# Substitutions in a nanobody against a STAS/SEC14 domain protein

A tryptophan, large and aromatic, sits in a loop at the binding site of the target, a STAS/SEC14 domain-containing protein from Aquaspirillaceae. Near it are a short strand and helices rich in leucine and valine. The binder is a nanobody (VHH) of 125 residues, numbered sequentially rather than by an antibody scheme.

Target sequence: MISIQHRPYGLDVALFGTFTVDDFRAFETAVLAHAGQEGGVNVLLNLTGLLDFTVDMVLEELRFIREHQQDFGRVAIVSPEGWVSLAAHIAGLLSHTNSEYFDTPEDALTWVSGQ

Starting nanobody: QVQLVETGGGLVQAGGSLRLSCAASGRTFSSLLMAWFRQAPGTEREFVALIFRIGFTLYADSVKGRFVISRDNDKNMAYLQMNSLKSEDTAIYYCGAATKFRIDGPFQPESFDYWGQGTQVTVSS

The two are predicted to dock like this:
Amino acid sequence: MISIQHRPYGLDVALFGTFTVDDFRAFETAVLAHAGQEGGVNVLLNLTGLLDFTVDMVLEELRFIREHQQDFGRVAIVSPEGWVSLAAHIAGLLSHTNSEYFDTPEDALTWVSGQ
Amino acid sequence: QVQLVETGGGLVQAGGSLRLSCAASGRTFSSLLMAWFRQAPGTEREFVALIFRIGFTLYADSVKGRFVISRDNDKNMAYLQMNSLKSEDTAIYYCGAATKFRIDGPFQPESFDYWGQGTQVTVSS
Repeated sequence: MISIQHRPYGLDVALFGTFTVDDFRAFETAVLAHAGQEGGVNVLLNLTGLLDFTVDMVLEELRFIREHQQDFGRVAIVSPEGWVSLAAHIAGLLSHTNSEYFDTPEDALTWVSGQ
Repeated sequence: QVQLVETGGGLVQAGGSLRLSCAASGRTFSSLLMAWFRQAPGTEREFVALIFRIGFTLYADSVKGRFVISRDNDKNMAYLQMNSLKSEDTAIYYCGAATKFRIDGPFQPESFDYWGQGTQVTVSS
């Protein structure tokens, strides 16, 4: 499940329950609606409600990120606890984005909005 | 539905090597997360290794550097190469598969949808 809200700073995105390819396509569409915007679209990505994701989704994420790196501005990620081993592998995949990990939505919002 | 069949178990001396195979039939193999688990007598089934379609792997600390998981998506096969075997590696080895990766408890047996019948690996000293 995905929730996408448009905010002055960019996209307010929450993932919860099962994250699927269809959910990722909704995110894709929202990011592409800002294609060509200077500095790209900022994203607050809240993963604290996420329980699982379909394994076919991993390939779609990699392809989209590689093809649209310049469409992203700041990416603030609020991650679930216990993600350490998976997060270490994912960090290499995000090395070309302006992304930062946060424990709380408050800190993520401050950073992603430039405050 | 998916059916999984393990082969390649047997008796091996400590320090030796063994290769396990898992043949998958039914649903498209390339949409599955593949894993190996093991169960020694008197213990719960424990995670050994997993592999995503794209070749991304995770290992239990106890086998890291000694075991290598791999897959052949064209042949619907997953493999576990076990090197430098120890008596502690003696167990029934199970091939498992899942359509989802669970963030909370990704290495628990309950997070996997399909199982093989298991193959015995016995490491003698």

All structures and outcomes here come from computation, and none has been measured in an experiment.

In the starting model, the binder's CDR3 runs along the target strand, with backbone hydrogen bonds from binder Thr99, Phe101 and Ile103 to target Val55, Phe53 and Leu51, respectively. In CDR2, binder Phe52, Ile54 and Phe56 rest against the target's helical residues Val58, Leu59 and His89, in that order. Each step alters the best design so far, and its substitutions are kept only if the prediction improves.

## Step 1: Arg102Tyr/Ile103Ser

With Arg102Tyr/Ile103Ser, the predicted affinity of the binder for the target falls. Binder Arg102 originally lies against target Asp52, while Ile103 nestles among target Leu50, Leu51, Phe53 and Trp83. The variant has no reliable modelled pose. Losing a positive charge beside an aspartate could matter, as could putting a small polar serine in a hydrophobic pocket, but the two effects cannot be separated.

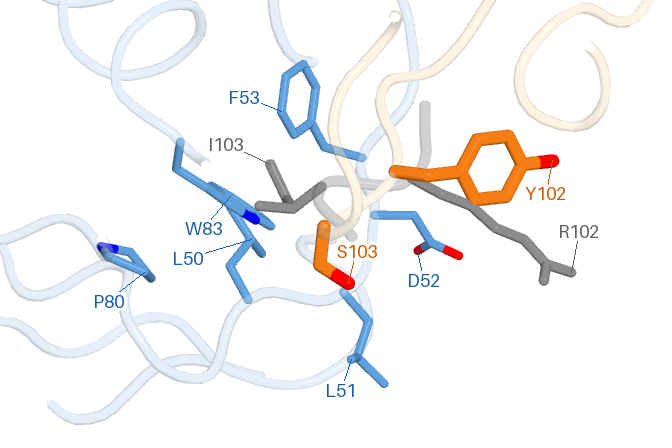
Ile103Ser and Arg102Tyr near target Leu50, Leu51, Asp52, Phe53 and Trp83, with old side chains in gray, new ones in orange and target residues in blue. In every panel, a dashed line is a polar contact in that particular model; the discussion ignores those that don't recur across predictions.

## Step 2: Thr99Asn/Ile103Thr

Predicted affinity after Thr99Asn/Ile103Thr is lower than for the starting design. Both CDR3 positions make backbone hydrogen bonds beforehand, to target Val55 and Leu51, and the new complex is too uncertain to show whether these survive. Threonine keeps isoleucine's branching but brings a hydroxyl into the greasy pocket, a plausible cost, though Asn99 may contribute too.

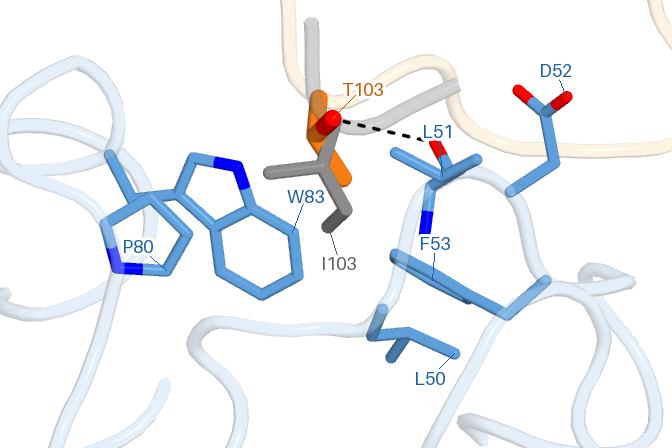
Ile103Thr with target Leu50, Leu51, Phe53 and Trp83.

## Step 3: Phe101Leu/Asp104Met

Phe101Leu/Asp104Met is predicted to be unfavorable for binding. Binder Phe101 presses against target Phe53 and Leu86, whereas Asp104 only grazes target Leu51. No dependable placement emerges for the variant. The more extensive contact belongs to the phenylalanine, so losing its ring is the likelier cause, although neither substitution is tested alone.

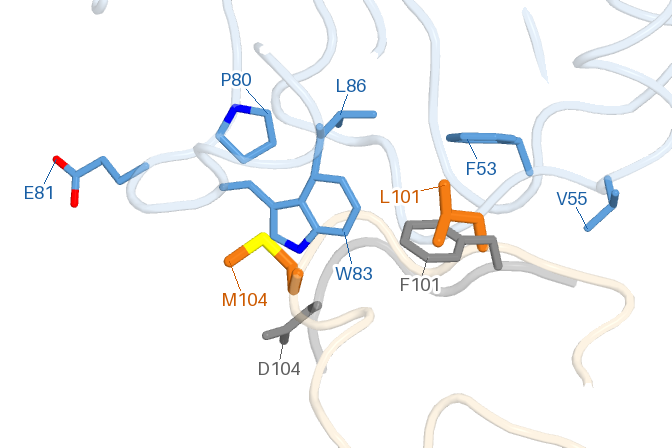
Phe101Leu and Asp104Met with target Phe53, Val55, Trp83 and Leu86.

## Step 4: Ser31Asp/Leu33Val

The Ser31Asp/Leu33Val change hurts predicted binding. Both CDR1 residues merely brush target Val55, yet replacing them leaves the binder's position unresolved. Such light contacts do not explain the result. The new aspartate might be repelled by nearby target Asp56, or the shorter valine might support the binder's loops less well.

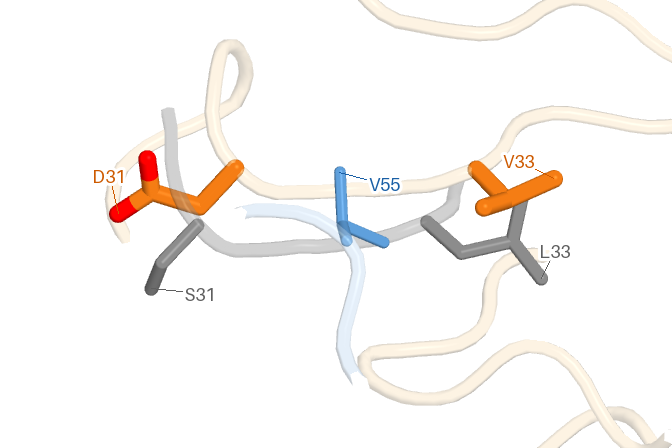
Ser31Asp and Leu33Val beside target Val55.

## Step 5: Arg53Pro/Thr99Ser

With Arg53Pro/Thr99Ser, predicted affinity rises sharply. In CDR2, Arg53 has only a glancing contact with target Leu59, while the proline that replaces it sits against target Val55. In CDR3, Ser99 keeps the backbone hydrogen bond to that same valine. A compact, nonpolar ring may suit this surface better than a long charged chain, and may stiffen the loop, but the gain belongs to the pair. Both substitutions are carried forward.

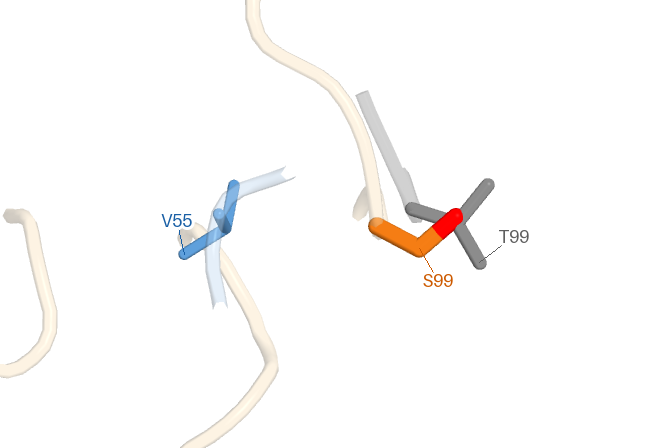
Thr99Ser beside target Val55.

## Step 6: Lys100Gln

Computed affinity after Lys100Gln is greatly diminished versus the best design so far. Binder Lys100 lies along Thr54 of the target strand, and with glutamine the complex cannot be modelled convincingly. This single substitution shows that the position matters. Target Asp52 is close by, so the lost positive charge is a reasonable suspect, as is the lysine's longer aliphatic stem.

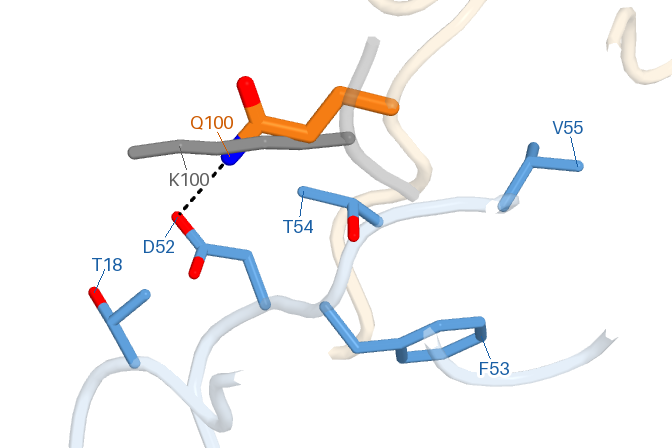
Lys100Gln with target Thr18, Asp52 and Thr54.

## Step 7: Phe52Ile

Phe52Ile is strongly unfavorable for predicted binding. The CDR2 phenylalanine contacts target Phe53 and Val58, but isoleucine manages only a faint touch on target His89. Binder Ile54 also loses its contact with target Val58. Hydrophobicity alone seems insufficient here, and the reach and flat face of the ring are probably what let it span the target's strand and helix.

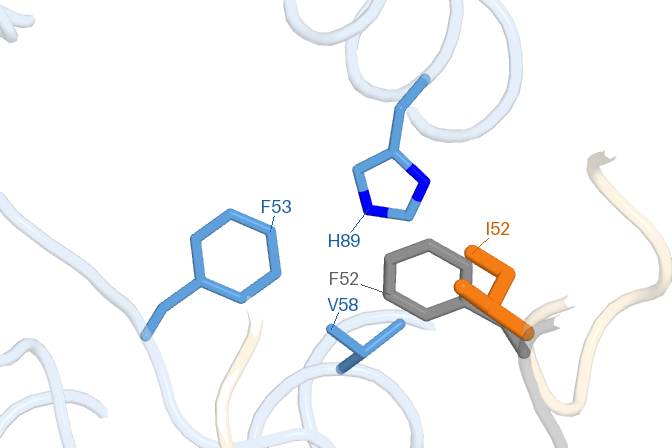
Phe52Ile with target Phe53, Val58 and His89.

## Step 8: Leu33Phe/Ile54Thr

The Leu33Phe/Ile54Thr change badly hurts predicted binding. Beforehand, binder Leu33 skims target Val55 and Ile54 leans on target Val58 and Leu59. Afterwards there is no trustworthy pose to inspect. A bulky ring at position 33 could crowd the neighboring loops, and threonine changes the contact with the helix, but this pair cannot show which is responsible.

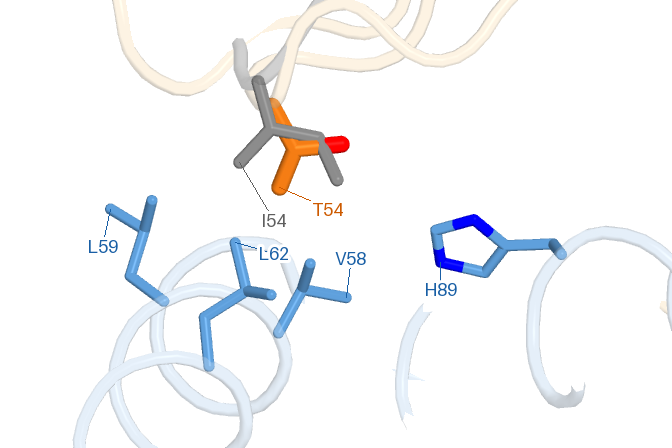
Ile54Thr with target Val58, Leu59, Leu62 and His89.

## Step 9: Ser31Gly/Phe101Ile

With Ser31Gly/Phe101Ile, the modelled affinity drops. Gly31, like the serine, stays at the fringe of the interface near target Val55 and Asp56. Ile101 retains the backbone hydrogen bond and the packing with target Phe53, but trades target Leu86 for Val55. Binder Phe52 also loses target Phe53, and binder Ile54 loses target Val58. The smaller side chain at 101 may unsettle the hydrophobic center, though a more flexible CDR1 could play a part.

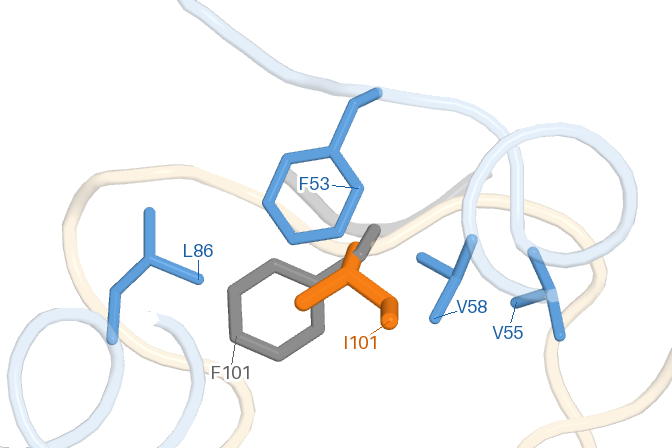
Phe101Ile with target Phe53, Val55, Val58 and Leu86.

## Step 10: Phe101Lys/Ile103Tyr

Predicted affinity after Phe101Lys/Ile103Tyr is far below that of the best design so far. Both original CDR3 side chains contact target Phe53 and Leu86, with Ile103 also reaching target Leu50, Leu51, Asp52 and Trp83. The variant yields no credible arrangement. Lysine would place a charge among nonpolar residues, and tyrosine may be too broad for the pocket, so either could be disruptive.

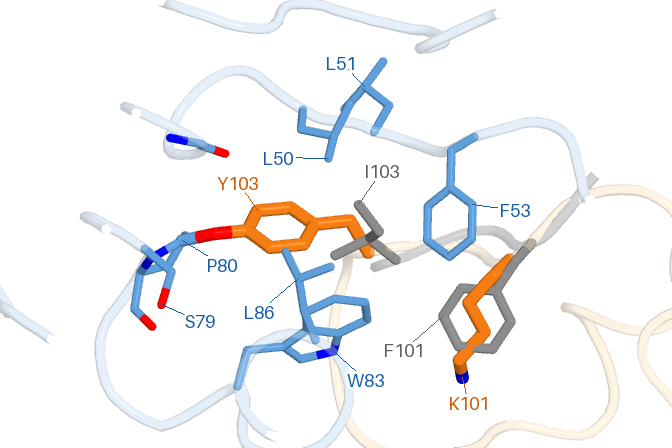
Ile103Tyr and Phe101Lys with target Leu50, Leu51, Phe53, Trp83 and Leu86.

## Step 11: Ser30Asn/Ile103Met

Ser30Asn/Ile103Met is predicted to be favorable for binding. Asn30 makes no consistent contact, where serine lightly touched target Leu59. Met103 keeps the backbone hydrogen bond to target Leu51 and the packing with target Leu50, Leu51, Phe53 and Trp83, though not with Asp52 or Leu86. The contacts do not account for the gain, but flexible, unbranched methionine may fit the pocket more comfortably. Both substitutions are kept.

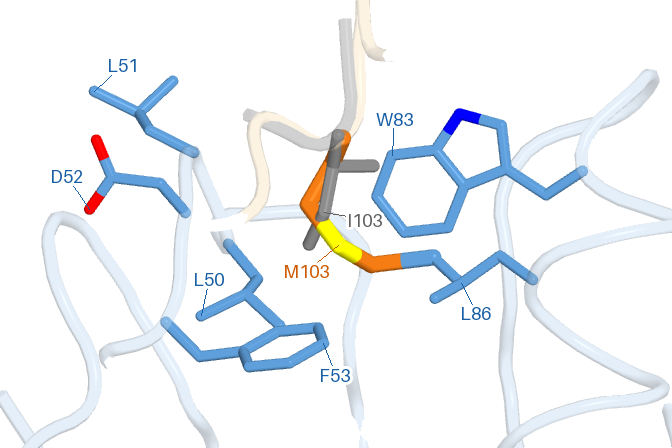
Ile103Met among target Leu50, Leu51, Phe53, Trp83 and Leu86.

## Step 12: Ser31Trp/Met103Val

The Ser31Trp/Met103Val change weakens predicted binding. Binder Trp31 rests against target Asp56, which serine only skirted, and Val103 keeps the same pocket partners and backbone hydrogen bond as methionine. Contacts alone therefore give no explanation. The shorter valine may fill the pocket less completely, or a large indole may be a poor neighbor for the aspartate.

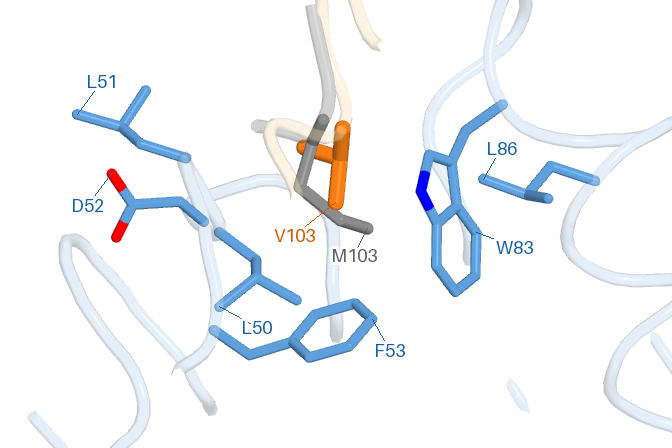
Met103Val among target Leu50, Leu51, Phe53 and Trp83.

## Step 13: Pro53Glu/Arg102Glu

With Pro53Glu/Arg102Glu, predicted affinity falls steeply. Binder Pro53 contacts target Val55 and Arg102 contacts target Asp52, and once both are glutamates the binding mode is uncertain. One carboxylate would face a hydrophobic helix and the other an aspartate. Both look like poor chemical matches, and their shares of the loss are unknown.

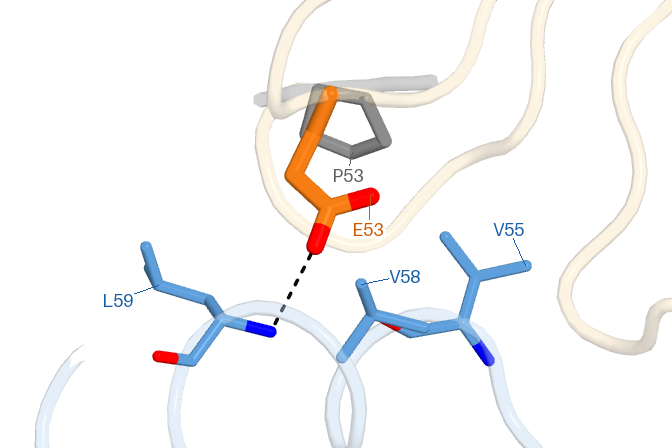
Pro53Glu with target Val55, Val58 and Leu59.

## Step 14: Phe101Leu/Arg102Tyr

Computed affinity after Phe101Leu/Arg102Tyr is much reduced. The pair removes the ring that meets target Phe53 and Leu86 along with the positive charge beside target Asp52, and no well-defined complex results. Each substitution has already appeared in another pair that lost ground. This suggests a preference for the original CDR3 residues without isolating either.

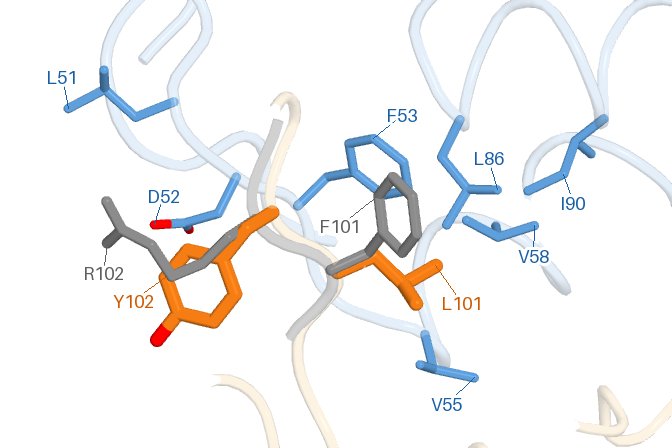
Phe101Leu and Arg102Tyr with target Asp52, Phe53 and Leu86.

## Step 15: Leu32Phe/Ser99Arg

Leu32Phe/Ser99Arg is unfavorable for binding in the model. Binder Phe32 remains in marginal contact with target Val55, and Arg99 preserves the backbone hydrogen bond to it. Meanwhile, binder Phe101 shifts from target Leu86 to Trp83. Neither larger side chain gains a contact, and their bulk may nudge CDR3 out of its preferred position.

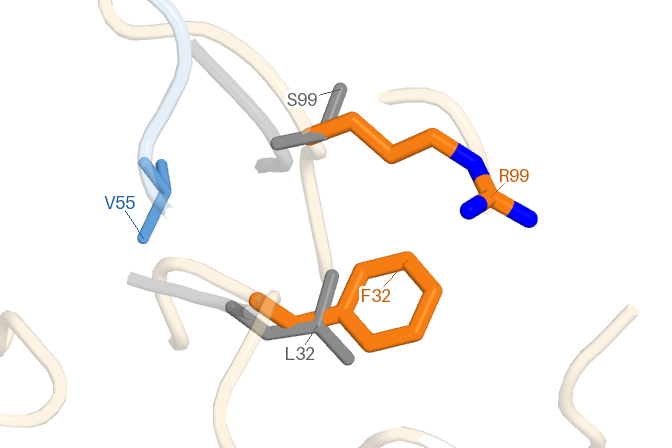
Ser99Arg and Leu32Phe beside target Val55.

## Step 16: Ile54Ser

The Ile54Ser change helps predicted binding. Binder Ile54 sits against target Val58, Leu59, Leu62 and Leu93, while serine only brushes the first three. Binder Phe101 also loses target Leu86. In exchange, CDR1 engages, with binder Asn30, Ser31 and Leu33 meeting target Leu59, Asp56 and Val55, respectively. Removing bulk may let the binder settle closer to this helix. The loss with threonine in step 8 need not conflict, since that residue is still branched and came with Leu33Phe. Ser54 is carried forward.

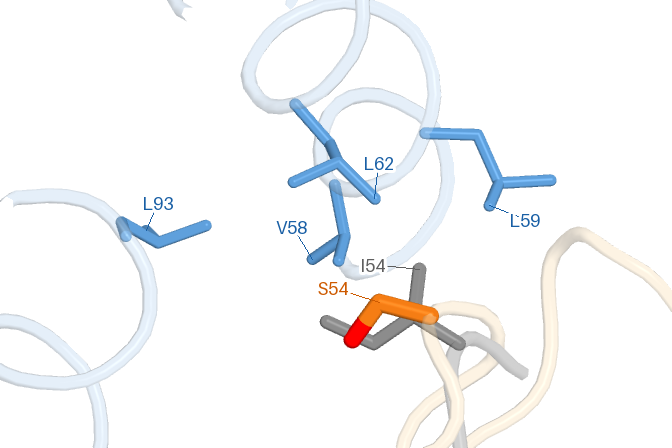
Ile54Ser with target Val58, Leu59, Leu62 and Leu93.

## Step 17: Lys100Arg/Met103Pro

With Lys100Arg/Met103Pro, the expected affinity falls a long way. Arg100 exchanges lysine's contact with target Thr54 for a hydrogen bond to target Thr18 and a salt bridge with target Asp52. Binder Phe101 and Asp104 gain contacts with target Ser85 and Trp83, respectively. Pro103, however, keeps only target Trp83 and Leu86, losing Leu50, Leu51 and Phe53. Proline has no amide hydrogen to donate, and the backbone bond to target Leu51 disappears. These losses probably outweigh the new polar contacts.

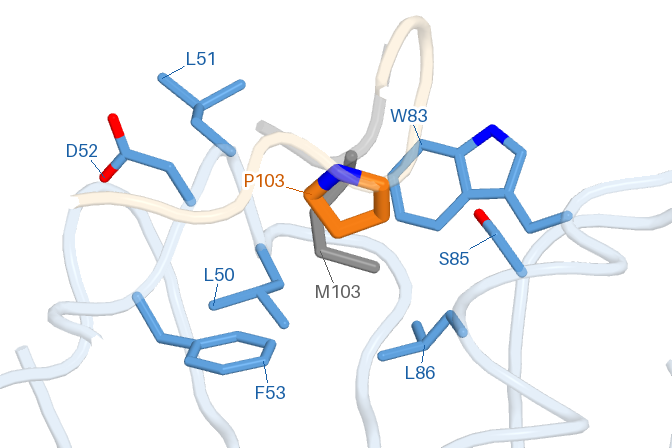
Met103Pro with target Leu50, Leu51, Phe53, Trp83 and Leu86.

## Step 18: Phe107Pro

Predicted affinity after Phe107Pro is diminished versus the best design so far. The CDR3 phenylalanine lies against target Ser85, whereas proline contacts target Trp83. Elsewhere, binder Met103 loses that tryptophan and binder Phe52 loses target His89. The effect spreads beyond one residue, suggesting that proline reshapes the loop or that the aromatic ring helps position its neighbors.

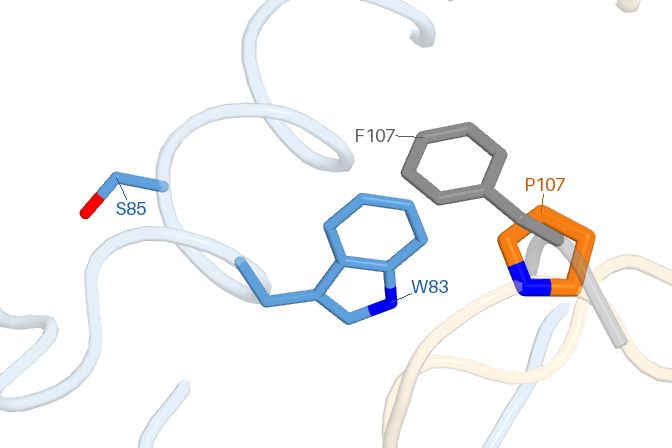
Phe107Pro with target Trp83 and Ser85.

## The resulting design

The best design overall is the one from step 16, carrying Ser30Asn/Arg53Pro/Ile54Ser/Thr99Ser/Ile103Met. It is predicted to bind far better than the starting nanobody, and its interface is modelled with confidence.

Final nanobody: QVQLVETGGGLVQAGGSLRLSCAASGRTFNSLLMAWFRQAPGTEREFVALIFPSGFTLYADSVKGRFVISRDNDKNMAYLQMNSLKSEDTAIYYCGAASKFRMDGPFQPESFDYWGQGTQVTVSS

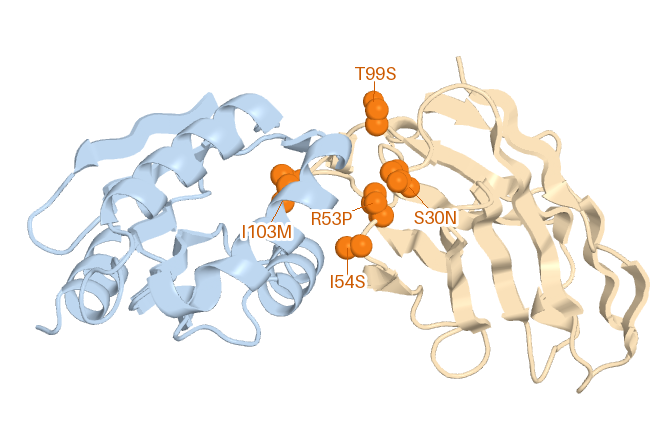
The whole final complex, with the target in pale blue, the binder in pale orange and the side chains that differ from the start as orange spheres.

## What this target wants from a binder

The predictions favor a CDR3 that pairs with the target's Leu51 to Val55 stretch through the backbone of binder positions 99, 101 and 103. A small serine suits 99, and phenylalanine at 101 meets target Phe53. Position 103 does best with a long, flexible hydrophobic side chain, methionine, in the pocket beside target Trp83. Lysine at 100 and arginine at 102 lie near target Thr54 and Asp52. Much of this evidence comes from paired substitutions, so the firmest single-residue preferences are for the binder's Lys100, Phe52, Ser54 and Phe107.

Against the helices, the models favor aromatic rings at binder positions 52 and 107, a compact proline at 53 and a small residue at 54, which appears to let CDR1 reach target Val55, Asp56 and Leu59. Binder Phe56 and Leu58 add contacts with the helix bearing target Ser85 and His89, but are never varied.

The predictions argue against replacing the rings at binder positions 52, 101 and 107, removing the positive charges at 100 and 102, or adding acidic residues near the target's aspartates. Polar, short or aromatic residues at 103 appear only in designs that lose ground, as does proline there. Additional contacts do not guarantee a better prediction, and preserving the strand pairing and the hydrophobic fit around it seems to matter more.